Engineer: The target is a nucleoside deaminase from Haloprofundus: MSSPNFDDFDHESHIREAFALAREAAGRGDRPFGSVLVRDDDIVEADSNRVVTENDIRRHPELHLAYRACREYDSAERAEMVMYTSTEPCPMCAGGMTSAGFGRVVYSVGGDEISEFTGSGPSVRSAEILDGTTSVVGPVLNDEGREIHREFDW

The starting design is an 87-residue minibinder: GKEEIIMLLVQLMKEGGNPDKEEAVADVKAHLNYMIDYFKENYDDENAEKAIKILEKYIKKVSGPDAEKQVIEIYFETMFEIMDIYN

Predicted starting complex, target first:
Amino acid sequence: MSSPNFDDFDHESHIREAFALAREAAGRGDRPFGSVLVRDDDIVEADSNRVVTENDIRRHPELHLAYRACREYDSAERAEMVMYTSTEPCPMCAGGMTSAGFGRVVYSVGGDEISEFTGSGPSVRSAEILDGTTSVVGPVLNDEGREIHREFDW
Amino acid sequence: GKEEIIMLLVQLMKEGGNPDKEEAVADVKAHLNYMIDYFKENYDDENAEKAIKILEKYIKKVSGPDAEKQVIEIYFETMFEIMDIYN
Repeated sequence: MSSPNFDDFDHESHIREAFALAREAAGRGDRPFGSVLVRDDDIVEADSNRVVTENDIRRHPELHLAYRACREYDSAERAEMVMYTSTEPCPMCAGGMTSAGFGRVVYSVGGDEISEFTGSGPSVRSAEILDGTTSVVGPVLNDEGREIHREFDW
Repeated sequence: GKEEIIMLLVQLMKEGGNPDKEEAVADVKAHLNYMIDYFKENYDDENAEKAIKILEKYIKKVSGPDAEKQVIEIYFETMFEIMDIYN
């Protein structure tokens, strides 16, 4: 069963939009994470991290978008979507994404890289959690994504 | 710790499956009960007591008349509330 033509989407453009959202979060005082959902190469949903400024752990952008997508789109529509995200989803967000059933997630900065910036990282990668549900592709524009974390005061 | 609790919640969502499945309500209920047993067997602190109360609340919701319409929200709200305890 083929997915939609995900390989034809403008991956770098969508990842750069996730970067812009990550920088918006940082400028607000949140951690620098941003994500978009794309269908037919158009951004249909976007979010940036609001965990600190809203005092709400649910506002990881990947988790929030997964929740919103489950409410607003049916499973066939969600399977046609790609999430583009500045940093690979953490285990919590990947868990929520199993319910969403997106066709693909594309990340810039991997979970195996995040400890370099934060001092800790996940023991389980998103591809392990999402196996059989959502394909995980990355890194894309890795140097640009890493620069966001270098700029941030961790 | 926190990562262990996160992975327990991830397993609830992964094995409870796609909320669009025919068995989604039964799977969620079974996994919520599994989590209660897990907390009872492996923890004996105040946080575990709070988590068990949250799980019991959502078992009542998933046992109610609108469970199929609510199953998606039950997955996410269970995760949200338990993560608030272990934040």

What is the site like?

Analyst: Target helices supply hydrophobic side chains, including Leu63, Tyr67, Cys70, Pro91, Met92 and Ile129, while Gly95 and Gly96 leave room for close approach. The site also includes Ile57 and the charged Arg58, Arg71 and Glu128. Every structure and outcome here is computed rather than measured. The starting binder has no reliable placement.

Engineer: What does M83N do, in binder helix 4?

Analyst: The modelled interaction gets weaker. A hydrophobic side chain becomes a short polar one, but neither version docks convincingly, so contacts cannot explain the drop.

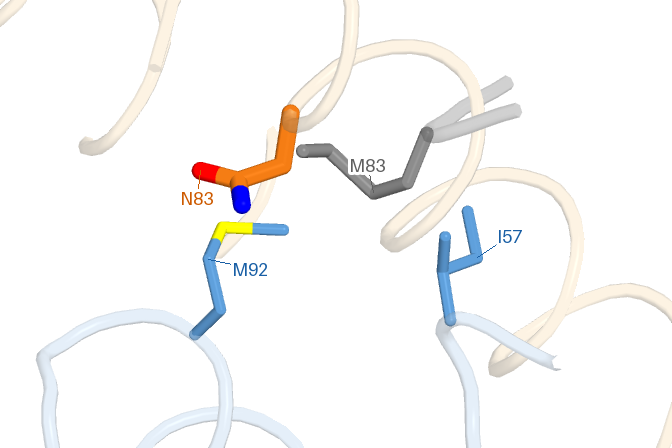
M83N is shown with the old side chain gray, the new one orange, and target Ile57 and Met92 blue. Only one of the repeated predictions is pictured each time, with dashes for its possible hydrogen bonds; the description keeps to bonds found in a majority of the models.

Engineer: And E73F/M79L, in the same helix?

Analyst: This candidate is more likely to bind, by the model, and becomes the current lead. A defined pose appears, with binder Phe73 against target Tyr67, Cys70 and Arg71, and binder Leu79 against target Leu63 and Met92. Both plausibly bury hydrophobic surface, though their contributions cannot be separated here.

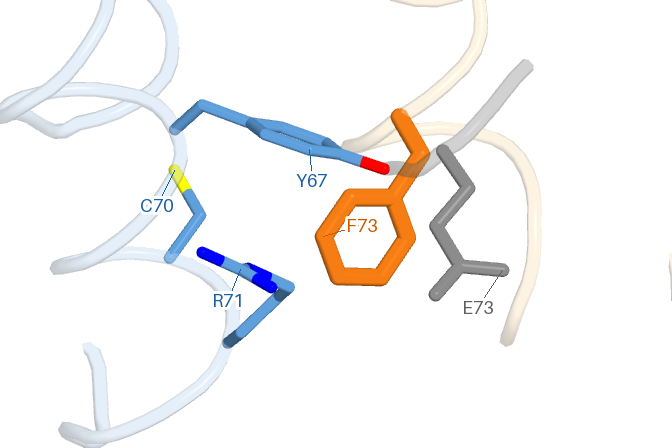
E73F is shown with target Tyr67, Cys70 and Arg71.

Engineer: What about K2M/F73I?

Analyst: The modelled interaction gets much weaker. Binder Lys2, in helix 1, has no steady partner to lose, whereas isoleucine removes the ring lying against target Tyr67. The placement becomes uncertain, and either swap could be responsible.

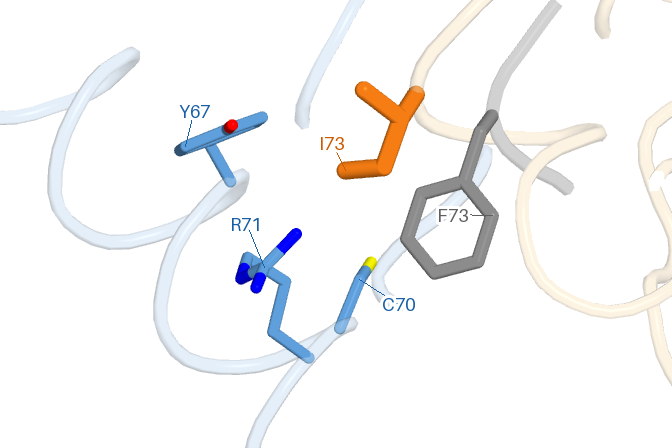
F73I is shown with target Tyr67, Cys70 and Arg71.

Engineer: How does F73E/D84E fare?

Analyst: Binding is less likely, by the model. Binder Glu73 still touches target Tyr67 but gives up Cys70 and Arg71, while binder position 84 stays unengaged. The pose shifts: binder Glu77 gains a salt bridge to target Arg58, and binder Tyr75 loses its hydrogen bond to the backbone of target Met92. Lost aromatic packing may outweigh the new charge pair.

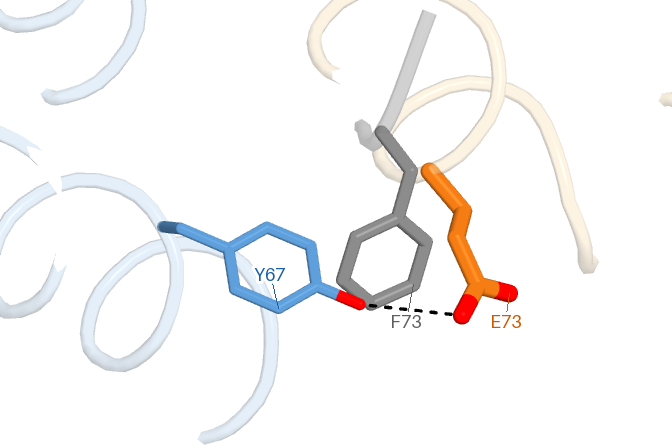
F73E is shown with target Tyr67, the old binder laid onto the new pose.

Engineer: What happens with G17A, in helix 1?

Analyst: The modelled interaction is essentially unchanged, so the current lead stays. Binder Gly17 only grazes target Thr98 and Ser99, and alanine finds no lasting partner. Some packing elsewhere on target Ser99 and Cys70 disappears without evident cost.

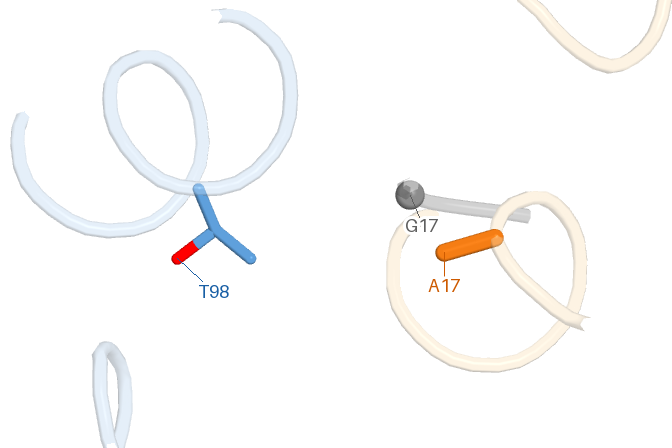
G17A is shown with target Thr98.

Engineer: And E3Y/F80W?

Analyst: By the model, this candidate is less likely to bind. In the current lead, binder Glu3 hydrogen-bonds to target Ser123, and binder Phe80 rests on target Arg58, Leu63 and Tyr67. With both enlarged, no dependable pose remains. A lost hydrogen bond or a crowded ring could each contribute.

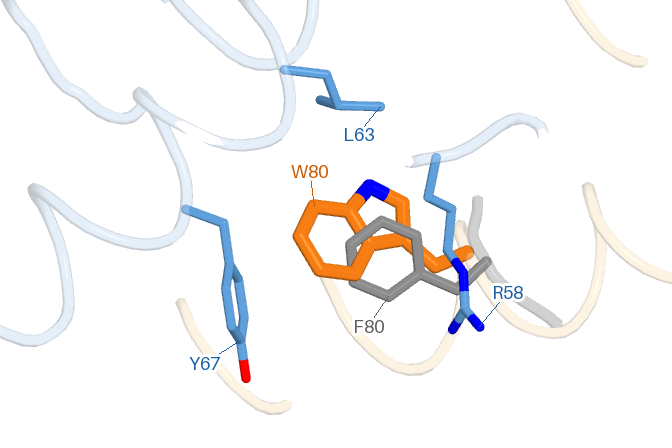
F80W is shown with target Arg58, Leu63 and Tyr67.

Engineer: What does K2G do?

Analyst: It makes the modelled interaction far weaker, and the pose becomes unreliable. Contacts do not explain this, since binder Lys2 has no steady ones. Glycine might loosen the start of helix 1, or the charge, also removed in the candidate with K2M, might matter.

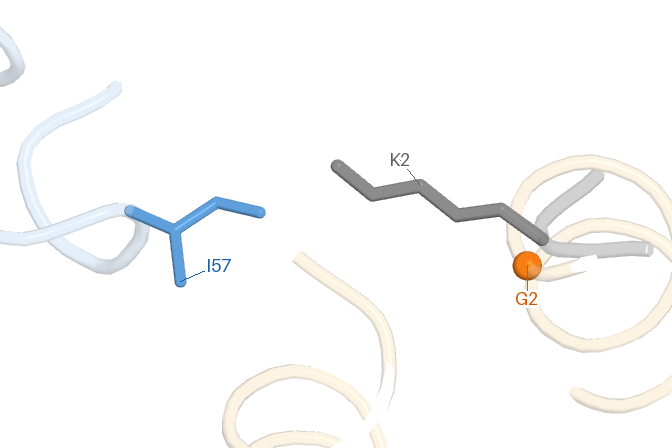
K2G is shown with target Ile57, the variant laid onto the earlier pose.

Engineer: How about E3D/F73E?

Analyst: The modelled interaction weakens. Binder Asp3 keeps the hydrogen bond to target Ser123, while binder Glu73 trades the ring's packing for a salt bridge to target Arg71. Elsewhere, binder Tyr75 and Asn87 gain contacts as Ile6 and Met13 lose some. Both candidates restoring Glu73 fall behind, suggesting that a ring suits this spot better than a charge.

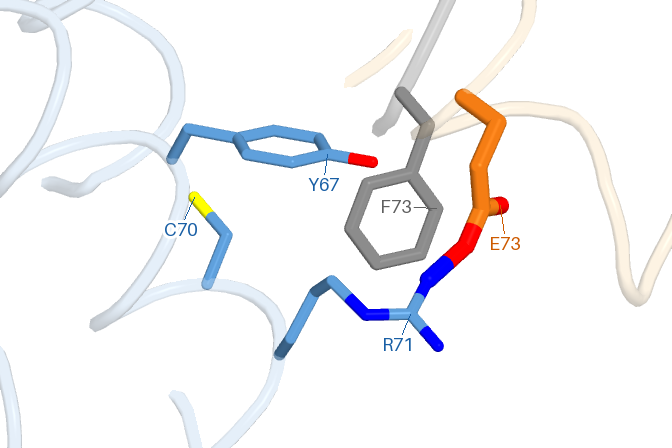
F73E is shown with target Tyr67, Cys70 and Arg71.

Engineer: And F76W, in helix 4?

Analyst: That makes binding less likely, by the model. Binder Phe76 nestles among target Leu63, Ala66, Tyr67, Cys70, Gly96 and Ser99. Tryptophan keeps these except Cys70, but binder Ile72 also loses target Cys70, and binder Phe73 loses target Tyr67. The larger ring probably nudges its neighbours away.

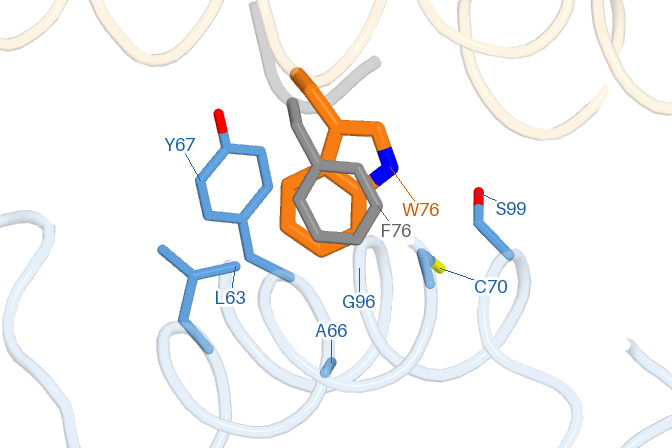
F76W is shown with target Leu63, Ala66, Tyr67, Cys70, Gly96 and Ser99.

Engineer: What about I6V, in helix 1?

Analyst: The modelled interaction gets stronger, and the swap joins the current lead. Binder Val6 touches target Met92 as isoleucine does, and binder Met7 now reaches target Pro91 and Val124. The smaller side chain may let the helix settle closer.

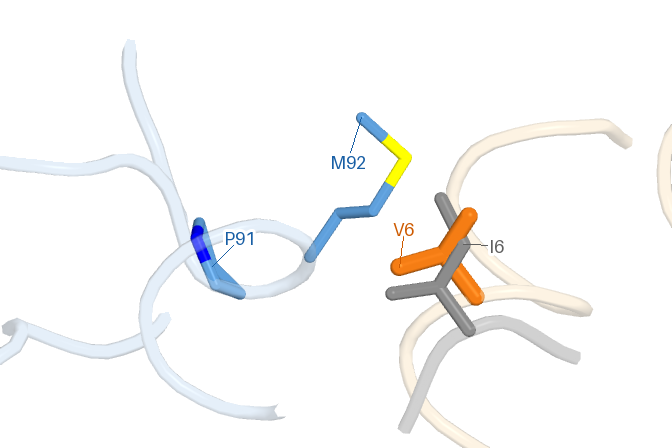
I6V is shown with target Pro91 and Met92.

Engineer: How does F76M/F80Y do?

Analyst: It is far less likely to bind, by the model, and has no trustworthy placement. Both binder phenylalanines lie against target Leu63 and Tyr67 in the current lead. Flexible methionine may fill that space poorly, or tyrosine may bury an unpaired hydroxyl.

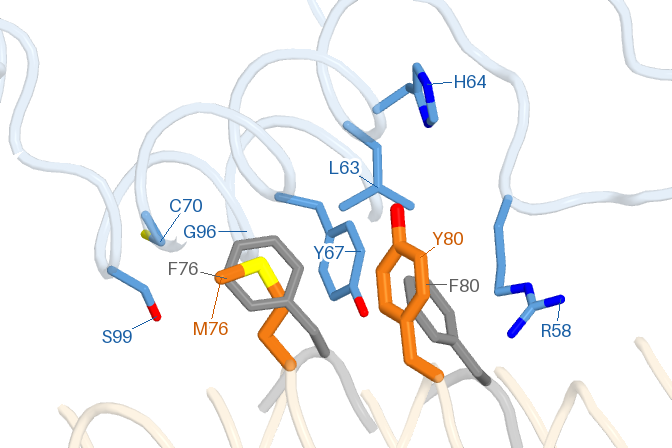
F76M/F80Y is shown with target Arg58, Leu63, His64, Tyr67, Cys70, Gly96 and Ser99.

Engineer: And I72G?

Analyst: The modelled interaction weakens sharply. Glycine removes the side chain that meets target Cys70, and the binder no longer docks reliably. Lost hydrophobic contact and a floppier helix 4 are both plausible causes.

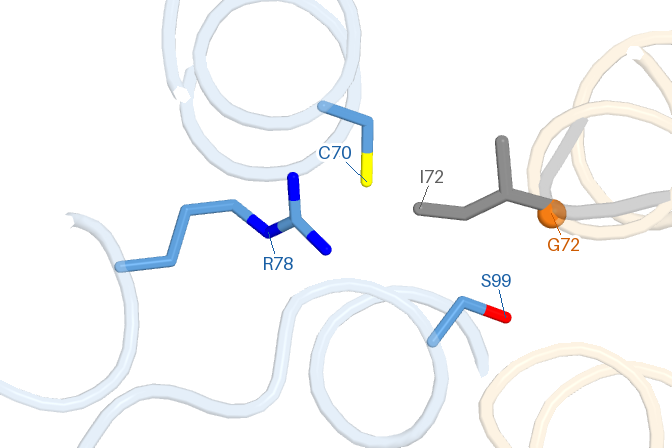
I72G is shown with target Cys70, Arg78 and Ser99, the variant laid onto the earlier pose.

Engineer: What comes of F80W/D84L?

Analyst: Binding becomes much less likely, by the model. Binder Trp80 keeps target Arg58 and Leu63 but loses Tyr67, while binder Leu84 newly reaches target Ile57. The pose shifts, costing binder Met7 its contact with target Pro91, and binder Tyr75 its hold on target Met92 and Gly95. Tryptophan may be too bulky here, though it is never tested alone.

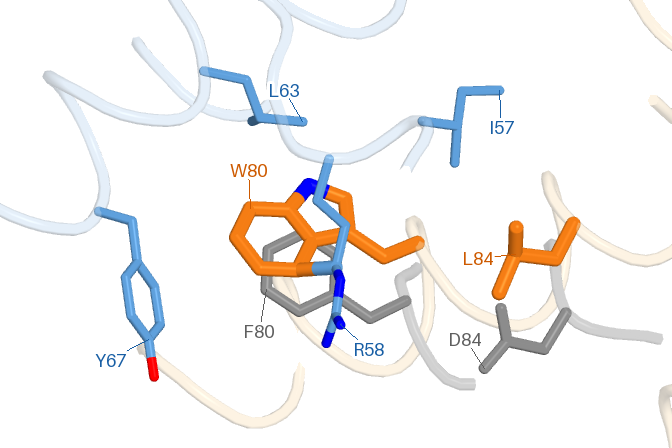
F80W/D84L is shown with target Ile57, Arg58, Leu63 and Tyr67.

Engineer: What about K14S/I72N?

Analyst: A far weaker modelled interaction results, without a settled pose. Serine may be too short to keep the hydrogen bond from binder Lys14 to the backbone of target Glu128, and asparagine puts a polar group where binder Ile72 meets target Cys70. This fits a need for hydrophobic bulk at position 72, but either swap could matter.

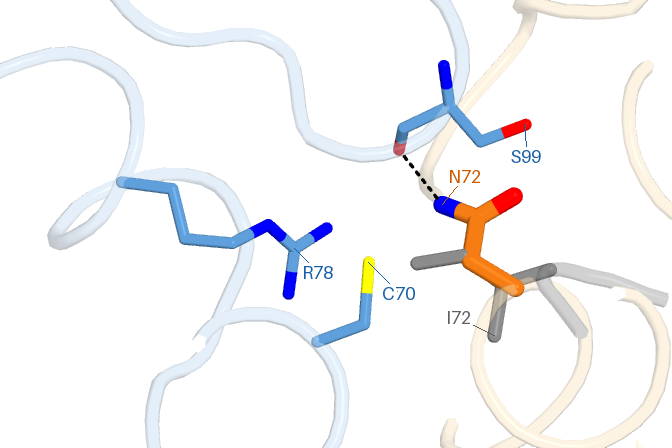
I72N is shown with target Cys70, Arg78 and Ser99.

Engineer: And M13F/T78V, in helices 1 and 4?

Analyst: The modelled interaction gets much stronger, making this the current lead. Neither old residue has a steady target contact; binder Phe13 only brushes target Thr98, and Val78 stays unengaged. Elsewhere, binder Val10 gains packing on target Gly95, and binder Glu77 hydrogen-bonds to target Tyr67. The benefit looks indirect, perhaps through packing within the binder, and cannot be assigned to either swap.

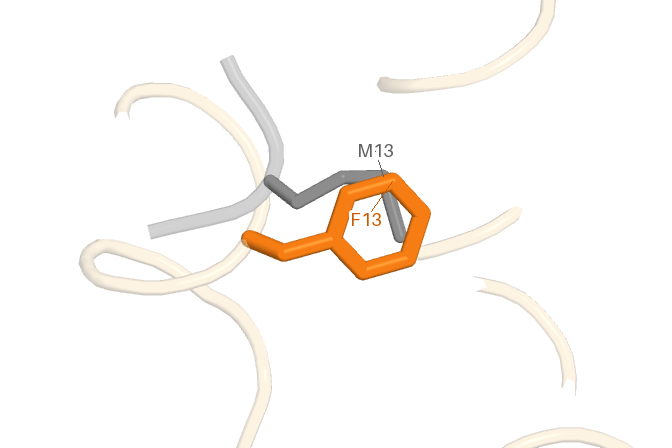
M13F is shown with no target residue close enough to be drawn.

Engineer: Which design comes out best?

Analyst: The one carrying I6V/M13F/E73F/T78V/M79L, which has a confident predicted interface and is far more likely to bind than the start, by the model: GKEEIVMLLVQLFKEGGNPDKEEAVADVKAHLNYMIDYFKENYDDENAEKAIKILEKYIKKVSGPDAEKQVIFIYFEVLFEIMDIYN

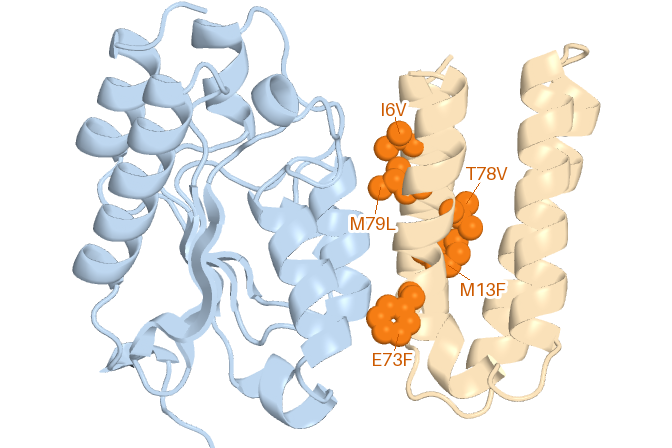
The final complex is shown with the target pale blue, the binder pale orange, and side chains that differ from the start as orange spheres.

Engineer: So what does this target want from a binder?

Analyst: The predictions favor a largely hydrophobic face built from helices 1 and 4. On binder helix 4, they favor phenylalanines at 73, 76 and 80 around target Tyr67, with aliphatic Ile72 on target Cys70 and Leu79 on target Leu63 and Met92. Binder Met83 covers target Ile57, while binder Tyr75 and Glu77 add hydrogen bonds.

On binder helix 1, they favor a compact Val6 against target Met92, Met7 on target Pro91, and Val10 and Lys14 against target Ile129. The binder's Phe13 and Val78 pair and its Lys2 are worth keeping despite little direct contact.

They disfavor tryptophan at binder position 76, glycine at 2 or 72, and asparagine at 83. Less certainly, because the swaps come paired, they also disfavor enlarging Phe80, making position 72 polar, or removing the ring at 73 or 76.